# Substitutions in a minibinder against a Streptomyces DsbA family protein

The target is a DsbA family protein from Streptomyces: MSDSDISPAVLDVWCELQCPDCHQSLDDIRALRARYGDRLEIRLRHFPLEKHKHSYAAAQAAEEAAEQGKGWEYAEAVLARTEELGARGEQVLVAVAKELGLDAEEVDTALIDGRHMLIVDADQAEGKAIGVTGTPTYVIGGERLDGGKSQEGLRERIAEIADRLLAG

The starting minibinder is: VHLDLNDDDADKYRMHLIKFRDYGRFYRYLARRFAAGGTAEDARNEVEFRRRLRELVDAFLALVAAHAR

A model of the two together, with the target as the first chain:
């Protein structure tokens, strides 16, 4: 059976962009992306946390970056600067967009007019409905895997599920 | 409104205030979309916006009620 007859497996990653554990998870996400390529669609699902003052704005900025074609690149760059985001606030979100060659003025405008807030709220509500309580949380093949407490073995478990889904 | 705040509750109030601000921003954005004719997606977004606004208000009132004591 050729790969053209099988839809890609989907990995949802419930994440917020001030989370140090989400930053640590990037090694696993990169490894999975390298291993599966287009056969595994890795989706950023927003789960802003109340304790992280700028997580809601960061999620909206990441959605604008995604519309500009660099959603994951943007999210990874923001995650690498969580201390700076905490200290300097939303100006970091615009600066990251500029450094990535995005239309940073449009990112700033999207934060001002709130155009992506409904997508972020919908992701957060869905995460709560399926039992997400922290970040990162992975969902693949109907299985929820909590990476907020420990990421040990999670890449291997995700790969095991992905291999099963792709085998058919 | 005068509320006694601990650290966790301050975080919750801050998130609610940010969302209230952004709900106001989104309302103006959606009004612009309908003034320009609106799409089926805009209509779906309006329905979803109303539902989420009610949930936000309910969550805020529950938080206030928990601190009225």
């Amino acid at each position: 059976m050729s790969d053209s007859d099988i839809s890609p497996a989907v990995l949802d990653v419930w994440c917020e962009l001030q989370c140090p554990d989400c930053h640590q998870s990037l090694d696993d996400i990169r490894a999975l992306r390298a291993r599966y390529g287009d056969r595994l669609e890795i989706r950023l699902r927003h789960f802003p946390l109340e304790k992280h003052k700028h997580s809601y704005a960061a999620a909206q900025a990441a959605e604008e970056a995604a519309e500009q074609g660099k959603g994951w690149e943007y999210a990874e760059a923001v995650l690498a600067r969580t201390e700076e985001l905490g200290a300097r606030g939303e100006q970091v979100l615009v600066a990251v967009a500029k450094e990535l060659g995005l239309d940073a003025e449009e990112v700033d405008t999207a934060l001002i007019d709130g155009r992506h807030m409904l997508i972020v709220d919908a992701d957060q509500a869905e995460g709560k409905a399926i039992g997400v309580t922290g970040t990162p949380t992975y969902v693949i093949g109907g299985e929820r895997l909590d990476g907020g407490k420990s990421q040990e073995g999670l890449r291997e478990r995700i790969a095991e599920i992905a291999d099963r889904l792709l085998a058919g | 409104v005068h509320l006694d705040l601990n650290d966790d509750d301050a975080d919750k109030y801050r998130m609610h205030l940010i969302k209230f601000r952004d709900y106001g921003r989104f309302y103006r954005y959606l009004a612009r979309r309908f003034a320009a004719g609106g799409t089926a997606e805009d209509a779906r977004n309006e329905v979803e916006f109303r539902r989420r606004l009610r949930e936000l208000v309910d969550a805020f009132l529950a938080l206030v009620a928990a601190h009225a004591r």

All structures and binding effects here are predicted by computation, not measured in a laboratory.

Trial 1. The starting design, our first template, receives R25→E and E48→D. In binder helix 1, R25 hydrogen-bonds to the backbone of target L111 and I112 and rests against I112 and D113; in helix 2, E48 touches target L118. With these substitutions, binding would probably be badly compromised. No reliable pose emerges. An acid at 25 may repel target D113, though the shortened side chain at 48 could also contribute.

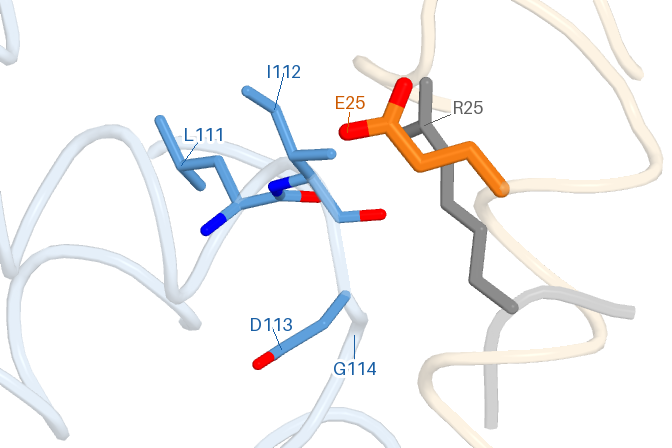
R25→E near target L111 to G114, overlaid on the earlier pose, with the old side chain gray, the new one orange and target residues blue. Dashes in these pictures mark polar contacts in a single prediction; the text counts only contacts that most of the models share.

Trial 2. D22→I replaces a helix 1 aspartate that lies against target Y56 and hydrogen-bonds to target Q60. It is expected to improve binding greatly, and the variant becomes the template. I22 touches both Y56 and M117 of the target, while the Q60 bond and binder R25's backbone hydrogen bonds disappear. An uncharged, branched side chain probably suits these largely nonpolar neighbors better than a carboxylate, which is costly to strip of water.

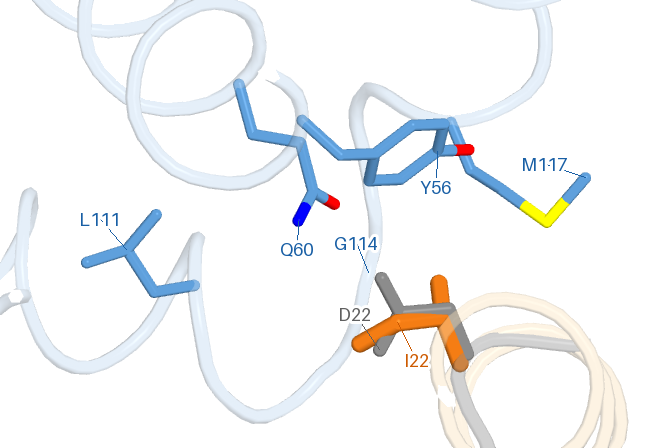
D22→I with target Y56, Q60 and M117.

Trial 3. D11→R and R32→K both fall in helix 1, where D11 touches target E50 and K51, and R32 only grazes target D113. The predicted binding call is a large loss, so the template stays. R11 keeps E50 but loses K51, and K32 makes no lasting contact. Binder F49 gains target M117, but R14 leaves target K53 and M15 leaves target Y56. A positive charge near the target's lysines may unsettle this end, although neither substitution is tested alone.

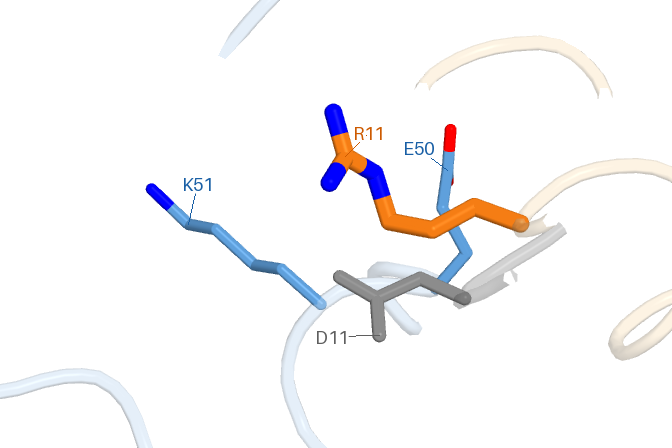
D11→R with target E50 and K51.

Trial 4. F26→M and Y29→N replace two aromatics in helix 1. F26 lies against target R115, M117 and L118, and Y29 against target D113 and R115. Following these substitutions, the complex is predicted to be far less stable, and both are dropped. The binder's placement becomes uncertain, plausibly because neither replacement offers the broad face of a ring.

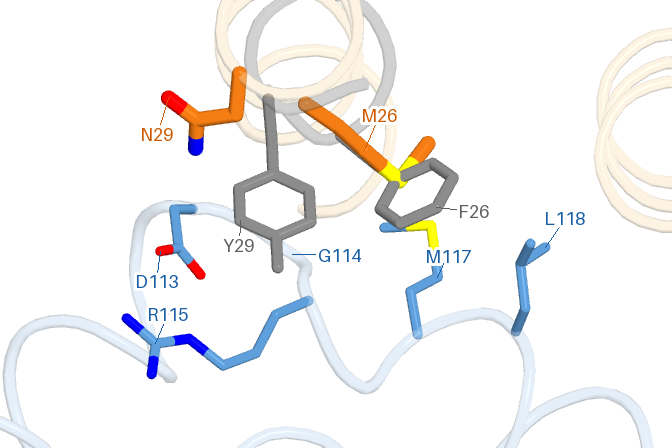
F26→M and Y29→N with target D113, R115, M117 and L118.

Trial 5. R25→N and F26→E alter neighbors: R25 touches target I112 and D113, and F26 covers target R115, M117 and L118. The variant is modelled to bind far less tightly than the template and is set aside. It has no dependable pose. Glutamate seems a poor match for the methionine and leucine, but the shorter residue at 25 may share the blame.

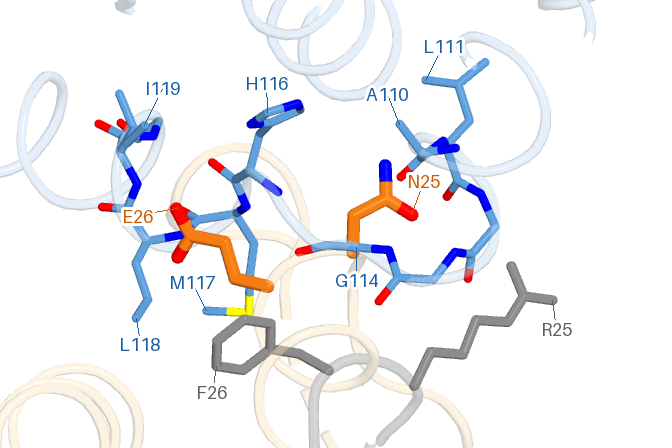
F26→E and R25→N near target I112, D113, M117 and L118, overlaid on the earlier pose.

Trial 6. M15→F and Y23→E come next, both in helix 1. M15 touches target E50 and Y56, while Y23 leans on target M117 and hydrogen-bonds to target D121. The short version: likely much worse binding, so neither is kept. No convincing complex forms. E23 would put a negative charge beside D121, and a rigid F15 might fit poorly; their effects cannot be separated.

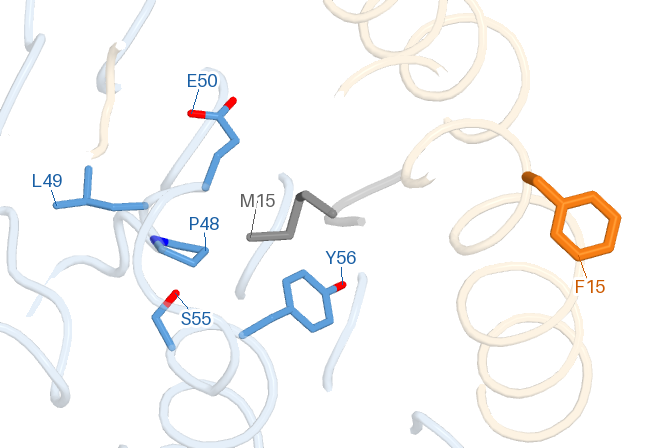
M15→F near target L49, E50 and Y56, overlaid on the earlier pose.

Trial 7. F26→V alone changes the residue covering target R115, M117 and L118. If it were made, binding would probably suffer severely, so F26 stays. The variant cannot be placed with confidence. Valine is nonpolar but small, which suggests that this site needs the reach and flat surface of a ring as well as hydrophobicity.

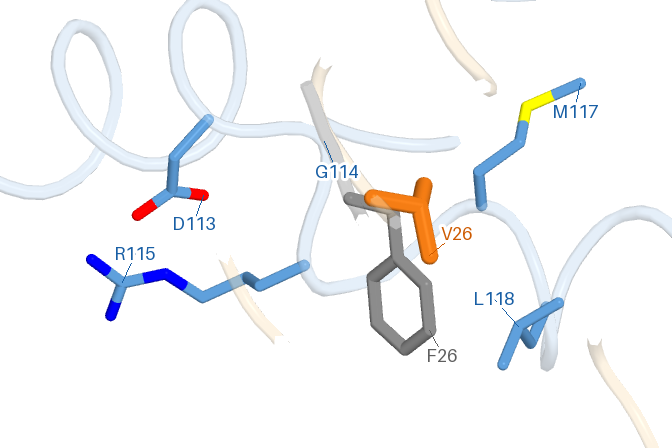
F26→V with target R115, M117 and L118.

Trial 8. Y29→Q exchanges the tyrosine resting on target D113 and R115. It is expected to weaken binding sharply, and the template is unchanged. The pose is again unresolved. Glutamine can form hydrogen bonds, but probably cannot match a ring lying against the target's arginine.

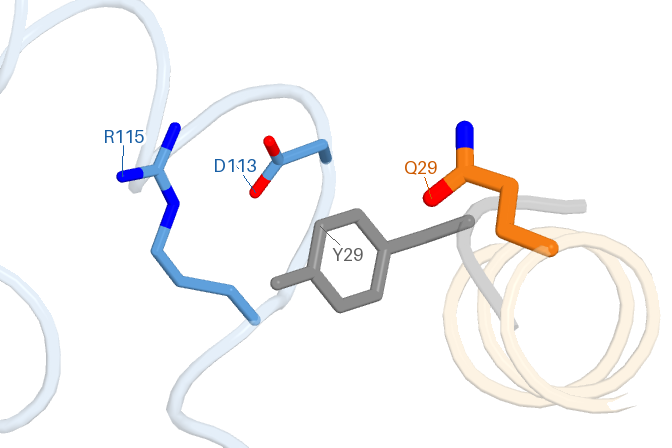
Y29→Q with target D113 and R115.

Trial 9. I22→T is paired with E41→Q. I22 touches target Y56 and M117, whereas E41, in helix 2, has no persistent target contact. The computed binding call is a gain, and this variant becomes the template. T22 keeps both partners and Q41 stays clear of the target, so the contacts do not explain the improvement. Threonine preserves a neutral, branched shape, and Q41 removes a negative charge facing an acidic protein, but neither can be credited alone.

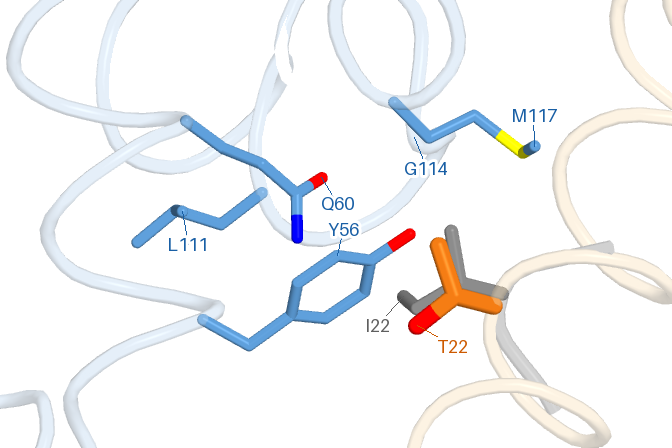
I22→T with target Y56, Q60 and M117.

Trial 10. R25→K swaps the arginine touching target I112 and D113 for another base. The complex is predicted to be about equally stable, so the template keeps R25. K25 loses I112 but retains D113, suggesting that a long, positive side chain near that aspartate is enough.

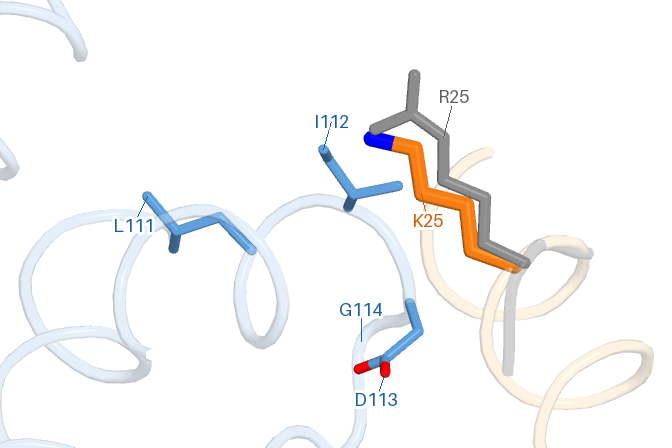
R25→K with target I112 and D113.

Trial 11. R14→A and F49→H alter both helices. R14 hydrogen-bonds to the backbone of target E50 and touches target K53; F49 just brushes target M117 and L118. The variant is predicted to bind much less tightly than the template and is discarded. A14 merely touches E50, while H49 meets target G114 and M117 and hydrogen-bonds to the G114 backbone. Binder M15 trades target Y56 for P48 and L49, and binder R25 gains a salt bridge to target E90. Binder D11 loses target K51, and Y23 loses its bond to target D121. The binder seems to shift, through either substitution or both, and the new contacts apparently fail to compensate.

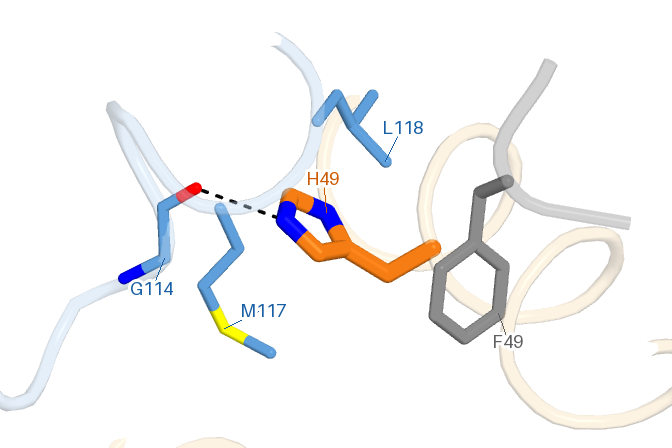
F49→H with target G114, M117 and L118.

Trial 12. Y29→D revisits the tyrosine against target D113 and R115. In short, binding is likely much worse, and Y29 remains. No trustworthy pose is found. As with glutamine, the missing ring is the probable cause, perhaps compounded here by repulsion from D113.

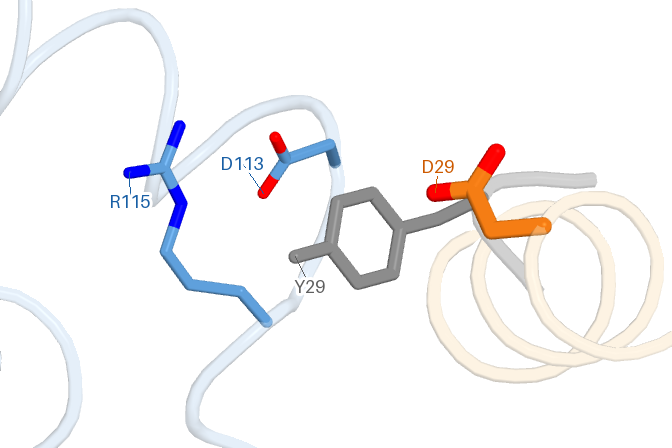
Y29→D with target D113 and R115.

Trial 13. N45→D changes a helix 2 residue touching target L118. If it were made, binding would probably be about the same, so it is not adopted. D45 still touches L118, presumably because aspartate and asparagine are so alike in shape.

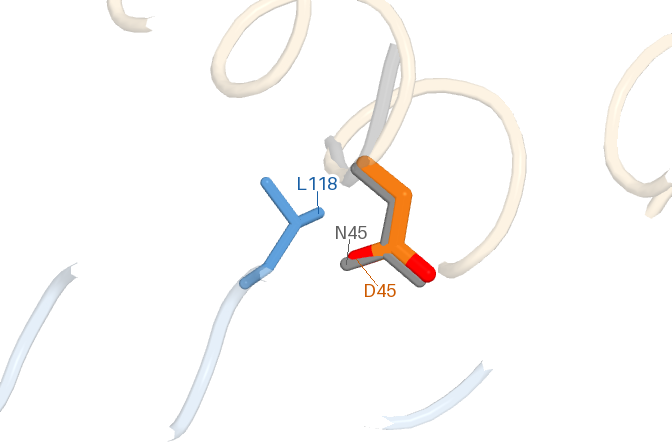
N45→D with target L118.

Trial 14. K12→F replaces a helix 1 lysine touching target E50, and F49→L replaces the ring at the edge of target M117 and L118. The pair is expected to weaken binding greatly and is left behind. The binder finds no clear placement. Losing the positive charge near E50 may matter, or F49 may help support the binder's own helices.

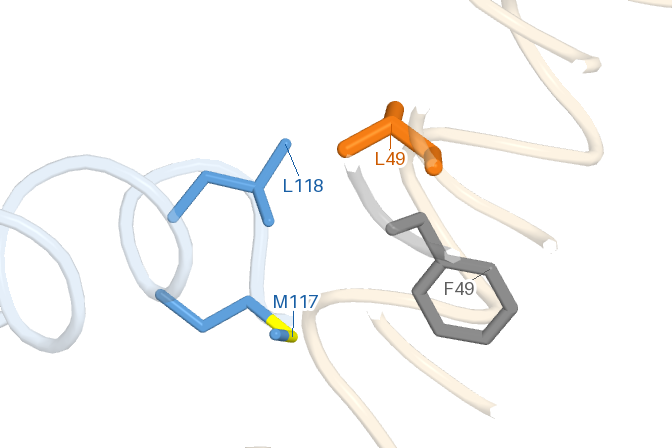
F49→L near target M117 and L118, overlaid on the earlier pose.

Trial 15. R25→K and N45→D are now combined, at the residues touching target I112 and D113, and target L118, respectively. The predicted call is essentially no change, and the template stands. K25 keeps only D113 and D45 keeps L118, just as each does alone.

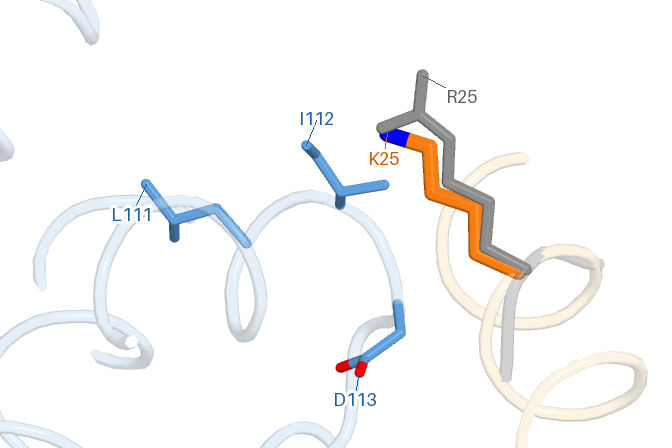
R25→K with target L111, I112 and D113.

Trial 16. K12→R changes the lysine beside target E50. Afterward, the modelled complex is about as stable as before, so K12 is retained. R12 also touches E50, and either base probably suits that acidic neighbor.

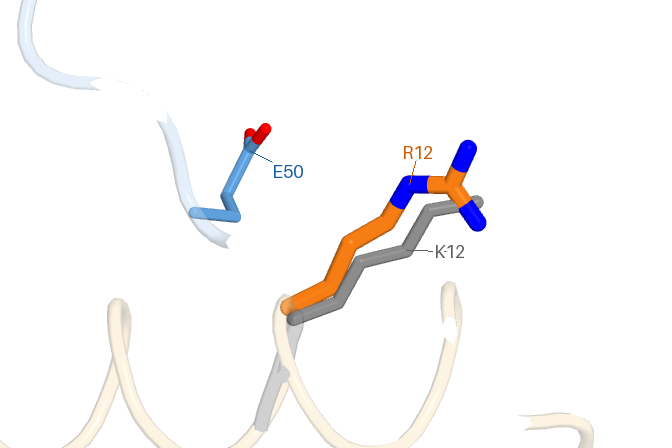
K12→R with target E50.

Trial 17. H16→F, at a helix 1 position without stable target contact, accompanies R25→K, at the residue touching target I112 and D113. The variant is predicted to bind about as tightly as the template, which stays. K25 again keeps only D113, and F16 does not engage the target, which likely explains why the added ring brings nothing.

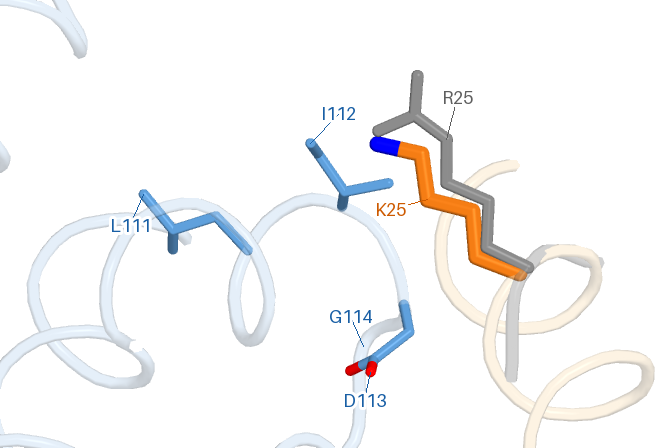
R25→K with target L111 to G114.

The best design is the template from trial 9, carrying D22→T and E41→Q relative to the start. It is predicted to bind far better than the starting design, with a confidently modelled interface.

Its sequence is: VHLDLNDDDADKYRMHLIKFRTYGRFYRYLARRFAAGGTAQDARNEVEFRRRLRELVDAFLALVAAHAR

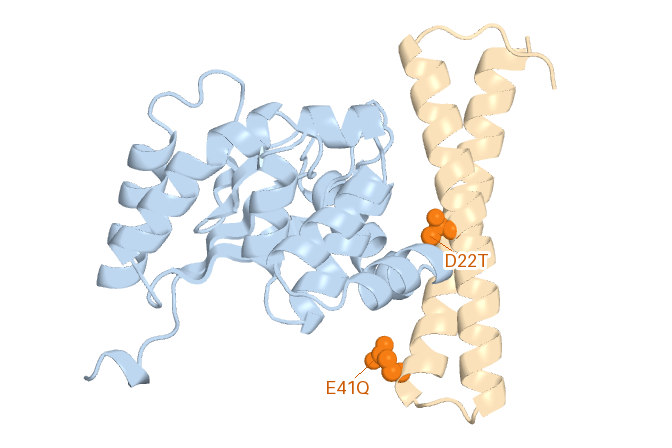
The final complex, with the target pale blue, the binder pale orange and side chains that differ from the start as orange spheres.

Against this target, the predictions favor an interface carried by helix 1. They favor aromatic F26 over target R115, M117 and L118, aromatic Y29 against target D113 and R115, and a neutral, branched threonine or isoleucine at 22 against target Y56 and M117. Arginine or lysine serves at 25, near target D113, and at 12, near target E50. In helix 2, position 45 accepts asparagine or aspartate against target L118.

The favored design also keeps D11, R14, M15, Y23, E48 and F49, though these are changed only in pairs, so their individual importance is uncertain. The contacts of binder I18 and K19 with target Y56, and of K19 and R52 with target D121, remain untested. The predictions argue against giving up the rings at 26 and 29 or restoring aspartate at 22 and, more tentatively, against acids at 23 and 25, beside the target's own aspartates.